Q: A lone methionine, in a loop flanked by acidic residues, marks this site on thioredoxin from Aculeata. What are the sequences?

A: The target is MNGTVPVIVNFHADWCDPCKILTPKLIELIEPMDKLDLAIIDVEENPELVHVFEVKAVPAVIAISNGLVVDKFIGLVNNEMIENLIQKLIHEGPMNTENNKS

Q: And the starting antibody Fv is VH: EVQLVESGGGLVQPGGSLRLSCATSGFTISRYNMSWVRQAPGKGLVWIGEVRKGDGSTNYTPSLKDQFTISRDNAKNTLYLQMNSLRAEDTAVYYCTRSSPRGADIGHPYFIYWGQGTLVTVSS VL: DIQMTQSPSSLSASVGDRVTITCRASQDIRSFLNWYQQKPGKAPKLLIYYAIILQSGVPSRFSGSGSGTDFTFTISSLQPEDIATYYCQQSRSLPITFGQGTKLEIK

In silico complex, binder last:
Amino acid sequence: MNGTVPVIVNFHADWCDPCKILTPKLIELIEPMDKLDLAIIDVEENPELVHVFEVKAVPAVIAISNGLVVDKFIGLVNNEMIENLIQKLIHEGPMNTENNKS
Amino acid sequence: EVQLVESGGGLVQPGGSLRLSCATSGFTISRYNMSWVRQAPGKGLVWIGEVRKGDGSTNYTPSLKDQFTISRDNAKNTLYLQMNSLRAEDTAVYYCTRSSPRGADIGHPYFIYWGQGTLVTVSS
Amino acid sequence: DIQMTQSPSSLSASVGDRVTITCRASQDIRSFLNWYQQKPGKAPKLLIYYAIILQSGVPSRFSGSGSGTDFTFTISSLQPEDIATYYCQQSRSLPITFGQGTKLEIK
Repeated sequence: MNGTVPVIVNFHADWCDPCKILTPKLIELIEPMDKLDLAIIDVEENPELVHVFEVKAVPAVIAISNGLVVDKFIGLVNNEMIENLIQKLIHEGPMNTENNKS
Repeated sequence: EVQLVESGGGLVQPGGSLRLSCATSGFTISRYNMSWVRQAPGKGLVWIGEVRKGDGSTNYTPSLKDQFTISRDNAKNTLYLQMNSLRAEDTAVYYCTRSSPRGADIGHPYFIYWGQGTLVTVSS
Repeated sequence: DIQMTQSPSSLSASVGDRVTITCRASQDIRSFLNWYQQKPGKAPKLLIYYAIILQSGVPSRFSGSGSGTDFTFTISSLQPEDIATYYCQQSRSLPITFGQGTKLEIK
């Protein structure tokens, strides 16, 4: 086992009204899971990460698996998109088949 | 289910030392920032410090830094607080707590999961 | 260090009353402000994080507002089980600091 799980990265800001709905929802969905990590990044506190991931607007959601960006949603992110992303990271990765991807 | 259970509190004489333990279950301790917070009887909450997820680096309230050491044992899923040169003002209930959200920027913690606390009394 | 000052230090209110507690930071903490409830003999319980966001399972009568240096915690209709001490806590910068607490009683 490689010892790391996929990470959903949420970029947000206190001046971002849609972020105030999205971020708590991500926390609620991901906190009880052990197959997926969540990182919440305030863009005013982390300008280097904003630059590295080319985050042009908030809210933003970026999925990282095995050190690679595998998905990126900038701006409009609804519940269906989040739920599909979570299922993709959990099931289409190591758990989507009878055998784990190695 | 996430659980945190502190132990090791008790009566200690001034100048003494004591090590508190926080046994955790329901999560992998090295994936979270872990903190100690204390509360003197009838007083408010004081953050002592943290051990960070991953590399285990530590941060402390500056006035407490020389007196307290936070460490963890990943294999045992246990957090420790070593307390030295104890004085009467160190009498308090000591809580361990886990920062949330999981994987979040460690500079901006809020604390969902707390132990029940363990009482340390420093008295001559 | 960022000092957090709560007002009032204590208050009494009747069941059904609207209760307001304020918290002021000594410097700008943006929205990195959390609210906790603590009942005697128990650990603190997180109610609100990021100034306005209700923690899962917390009743909707609790709310938070504010940003920058001035923050407000509100109970829209006080219930008997809300007897507790309430704390604000900043998470903008280390060291993490708490307000001195507000003791709420039912009269």

A: Its heavy chain (HC) and light chain (LC) are each numbered sequentially. All structures and outcomes here come from computed models of the interface, not measurements.

Q: HC F27, in CDR-H1, has no lasting target contact. True or false: F27G would cost some binding.

A: False; predicted binding improves, and this becomes the running best. Glycine makes no steady contact either, so the contacts don't explain the gain.

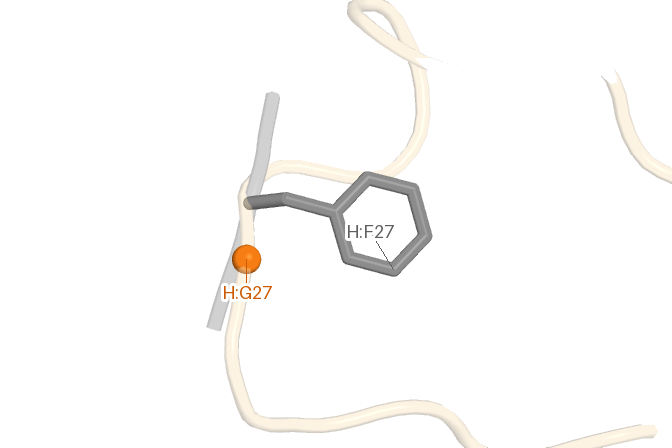
HC F27G, with no target residue near enough to draw; close-ups show old side chains gray, new ones orange and target residues blue. The close-ups each come from a single predicted structure, whose polar contacts are dashed; the discussion ignores those that don't recur across predictions.

Q: HC Y110 grazes target I27, and LC R92 forms a salt bridge with target E45. Would HC Y110D with LC R92F be worth keeping?

A: No, predicted binding declines sharply, and the model cannot place the antibody reliably. Removing a positive charge and adding a negative one probably suits this acidic surface poorly.

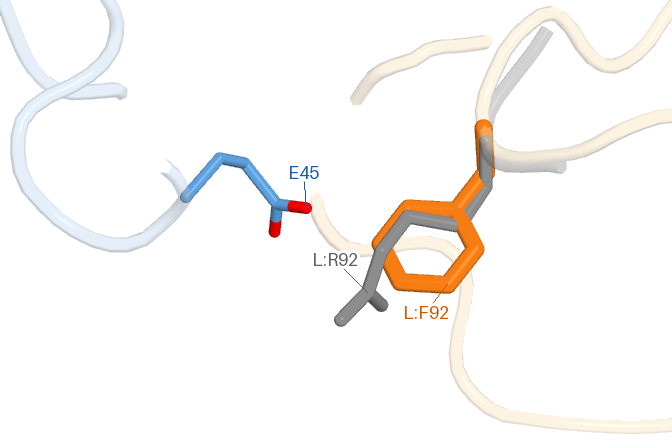
LC R92F near target E45, overlaid on the earlier design's pose.

Q: HC R102, in CDR-H3, hydrogen-bonds to the backbone of target I30, E31, M33 and L36 and pairs with D37. Is the R102K variant worth pursuing?

A: No, it is predicted to bind worse. Lysine keeps the backbone bonds but misses D37, and LC S31 loses target D14. Those losses may explain the decline.

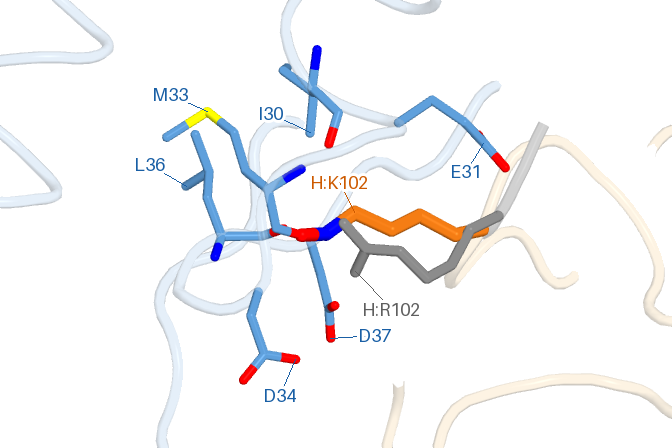
HC R102K among target I30, E31, M33, L36 and D37.

Q: In CDR-L1, LC R30 forms salt bridges with target D14, D42 and E45, S31 bonds to D14, and F32 rests against D42 and E45. Do R30W, S31D and F32Y together compromise recognition?

A: Yes, severely in the prediction, which leaves the placement uncertain. The loop trades positive charge for negative beside an acidic cluster, a plausible cause.

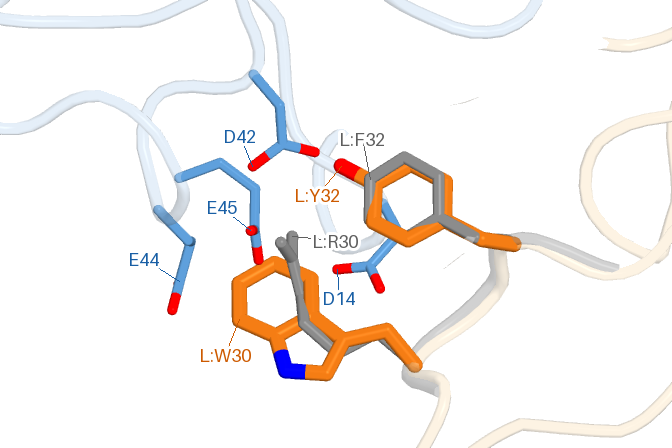
LC R30W and F32Y near target D14, D42, E44 and E45, overlaid on the earlier design's pose.

Q: True or false: LC F32I alone, replacing that ring against target D42 and E45, would cost binding.

A: True, much predicted binding is lost, and no dependable pose emerges. This design may rely on the ring's broad surface.

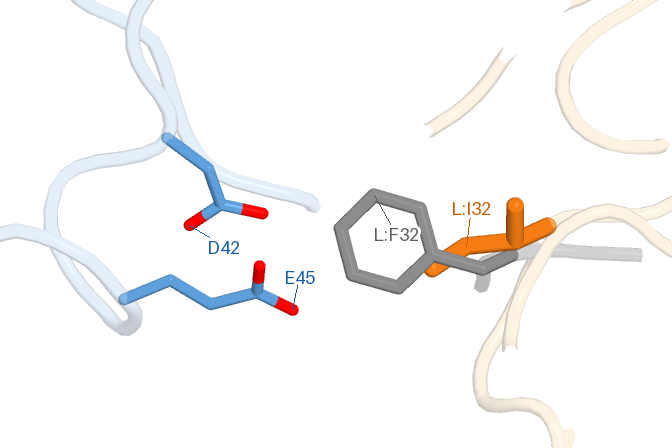
LC F32I beside target D42 and E45.

Q: HC Y32 brushes target E31, LC F32 meets D42 and E45, and LC I52 touches K20. Would HC Y32I with LC F32V and I52V be worth adopting?

A: No, modelled binding falls steeply, with the arrangement in doubt. All three side chains shrink, possibly loosening the fit, but their effects cannot be separated.

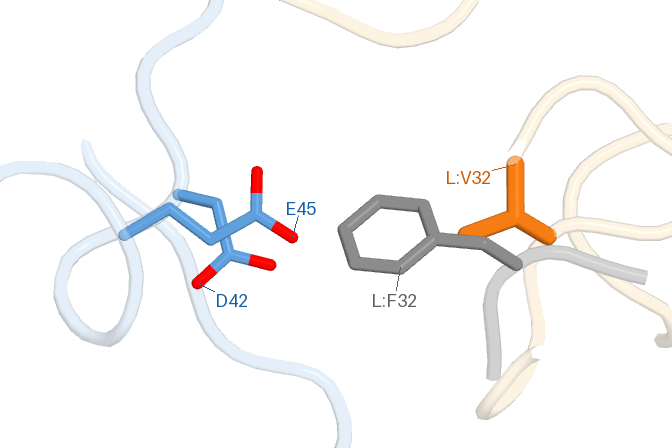
LC F32V beside target D42 and E45.

Q: HC R102 holds the target's M33 loop, and LC F32 lies against D42 and E45. Is R102K combined with F32I worth pursuing?

A: No, it is expected to bind worse, though less drastically than F32I alone. Lysine again misses D37, and isoleucine only skims E45. New contacts, from HC R31 to target D34 and HC H108 to E45, may soften the loss.

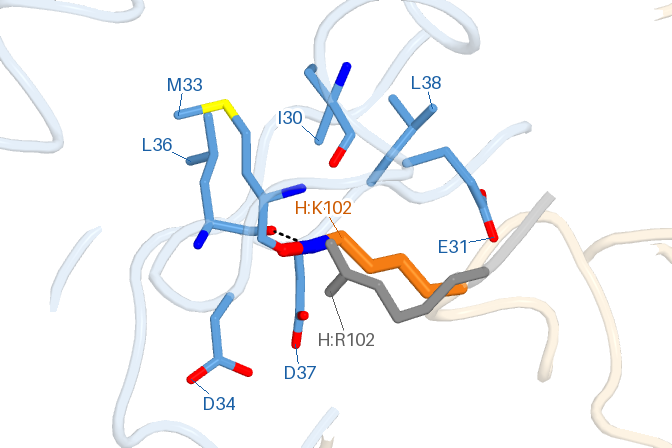
HC R102K among target I30, E31, M33, L36 and D37.

Q: HC Y32 and Y110 lightly touch target E31 and I27 respectively, while HC R102 grips the M33 loop. Do Y32N, R102K and Y110M compromise recognition?

A: No, predicted recognition improves, and all three carry forward. N32 has no steady contact and M110 only grazes I27, but K102 now reaches D37 and bonds backbone to backbone with target L38. HC T28 also gains hydrogen bonds to target D34. Since R102K alone fares worse, its companions may help seat the lysine.

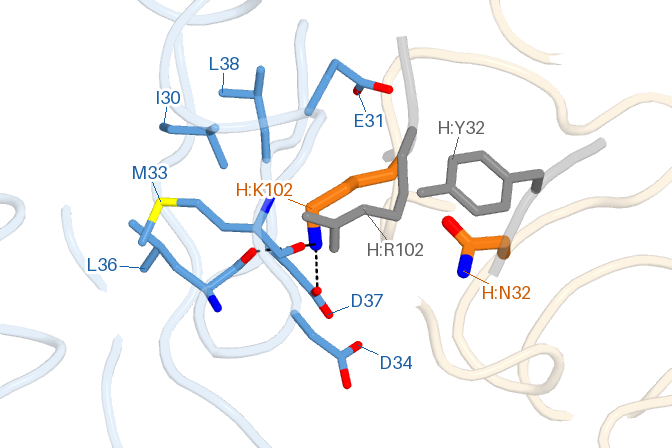
HC R102K and Y32N, with target I30, E31, M33, D34, L36, D37 and L38.

Q: HC S99 has no stable contact, and LC Y50, in CDR-L2, leans on target H12. True or false: HC S99N with LC Y50N would cost binding.

A: False; computed binding improves, giving a new running best. Neither asparagine steadily touches the target, but HC P101 and M110 settle against target I27, and HC H108 bonds to E45. The benefit therefore seems indirect.

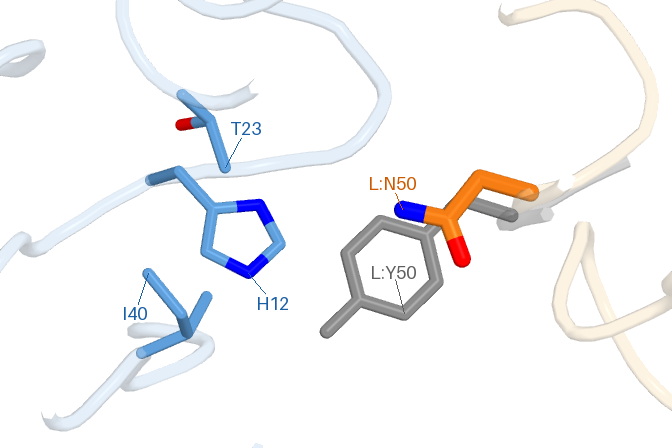
LC Y50N near target H12, T23 and I40.

Q: LC F32 now rests only against target E45. Would F32I be worth keeping in this background?

A: Not especially; predicted binding hardly changes, so phenylalanine stays. Isoleucine just brushes E45, and LC contacts with target E44 and K20 lapse. Perhaps the revised HC interface makes the ring less necessary.

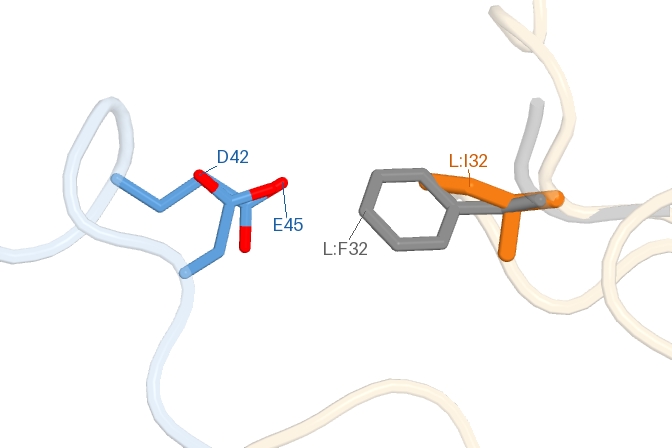
LC F32I beside target D42 and E45.

Q: HC R31 touches target V5 and forms salt bridges with D34 and D37. HC Y113 skims E31 and P32, and LC I53 meets K20 and P24. Is HC R31K and Y113F with LC I53T worth pursuing?

A: No, it is predicted to bind far worse. F113 lies against E31, but T53 loses K20 and K31 merely grazes V5. The missing salt bridges are a likely contributor.

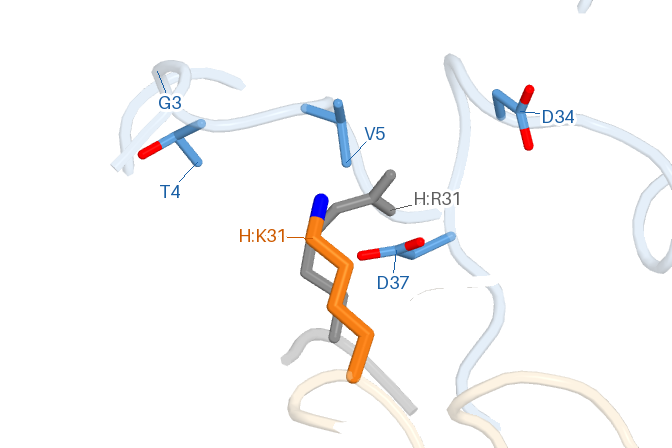
HC R31K near target V5, D34 and D37.

Q: Does HC Y113W, replacing that light touch on target E31 and P32, compromise recognition?

A: Yes, predicted recognition weakens. Tryptophan presses more closely on both, but HC P101 loses target I27, suggesting that the bulk displaces CDR-H3.

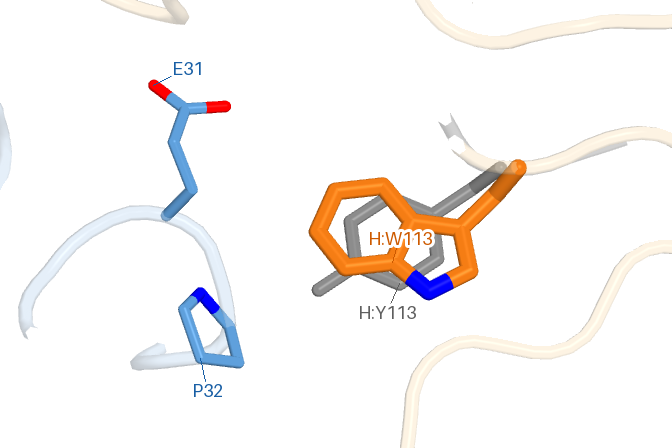
HC Y113W beside target E31 and P32.

Q: HC R31 pairs with target D34 and D37, while HC R98 forms a salt bridge and S100 a hydrogen bond with E31. True or false: R31K, R98F and S100H would cost binding.

A: True; the predicted loss is large and the pose unreliable. Disturbing two acidic anchor points at once is probably too much.

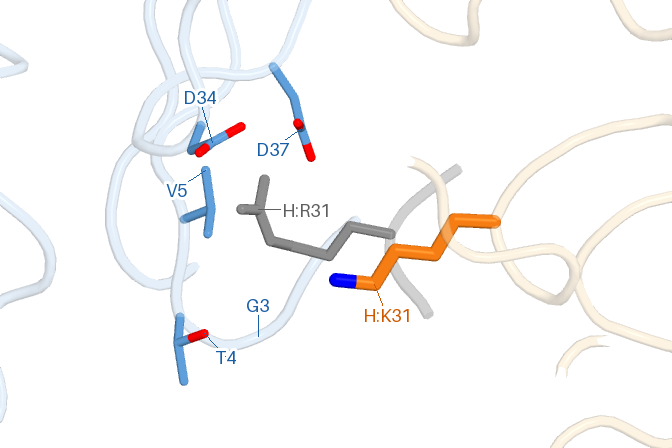
HC R31K near target V5, D34 and D37.

Q: Would HC R31T alone, replacing the arginine against target V5, D34 and D37, be worth keeping?

A: No, predicted binding drops sharply, with no trustworthy placement. Threonine is short and neutral. Since the lysine variants also fare badly, arginine's reach and forked, charged tip probably both matter.

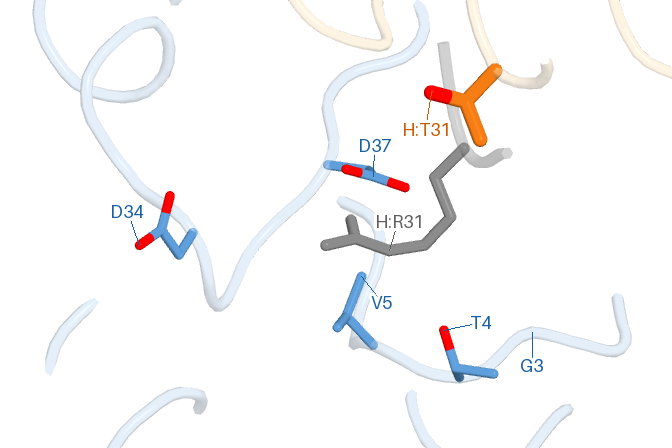
HC R31T near target V5, D34 and D37.

Q: HC K102 holds the target's M33 loop and D37, and LC R30 pairs with D14, D42, E44 and E45. Is HC K102R with LC R30L worth pursuing?

A: No, it is expected to bind far worse, and its position is uncertain. Arginine works at HC 102 in earlier designs, so suspicion falls on leucine, which cannot form salt bridges, though neither mutation is isolated.

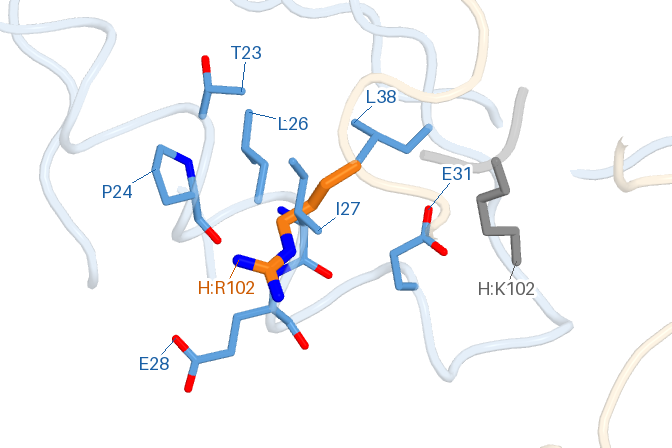
HC K102R near target I27, E28, E31 and L38, overlaid on the earlier design's pose.

Q: Which design is best overall?

A: The one with HC F27G, Y32N, S99N, R102K and Y110M plus LC Y50N. It is predicted to bind far better than the start, with a confidently modelled interface: VH: EVQLVESGGGLVQPGGSLRLSCATSGGTISRNNMSWVRQAPGKGLVWIGEVRKGDGSTNYTPSLKDQFTISRDNAKNTLYLQMNSLRAEDTAVYYCTRNSPKGADIGHPMFIYWGQGTLVTVSS VL: DIQMTQSPSSLSASVGDRVTITCRASQDIRSFLNWYQQKPGKAPKLLIYNAIILQSGVPSRFSGSGSGTDFTFTISSLQPEDIATYYCQQSRSLPITFGQGTKLEIK

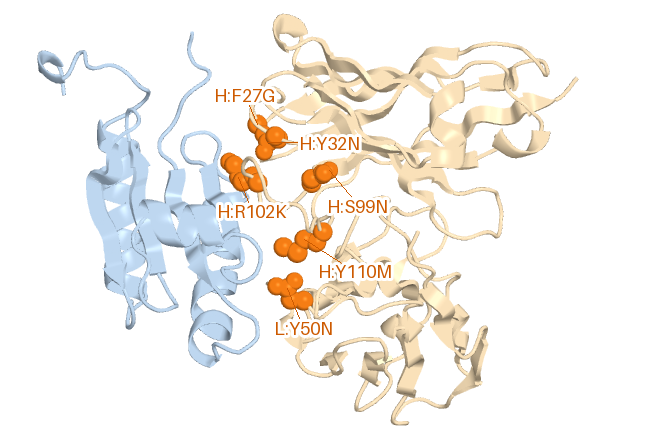
The final complex, with the target pale blue, the binder pale orange and changed side chains as orange spheres.

Q: What does this target want from a binder?

A: The predictions favor long, positive side chains facing its acids: HC R31 at target D34 and D37, HC R98 at E31, and LC R30 and R92 at the cluster around E45. Only HC R31 is tested alone among these. HC 102 suits a basic residue that reaches both the M33 loop backbone and D37, with lysine favored only alongside HC N32 and M110.

Between the charged patches, the models favor nonpolar contact: HC P101 and M110 on target I27, and LC I52 and I53 along the helix at K20 and P24. They disfavor stripping the arginines, adding acids near the site and putting tryptophan at HC 113. Shrinking LC F32 ranges from neutral to very costly, depending on the surrounding design.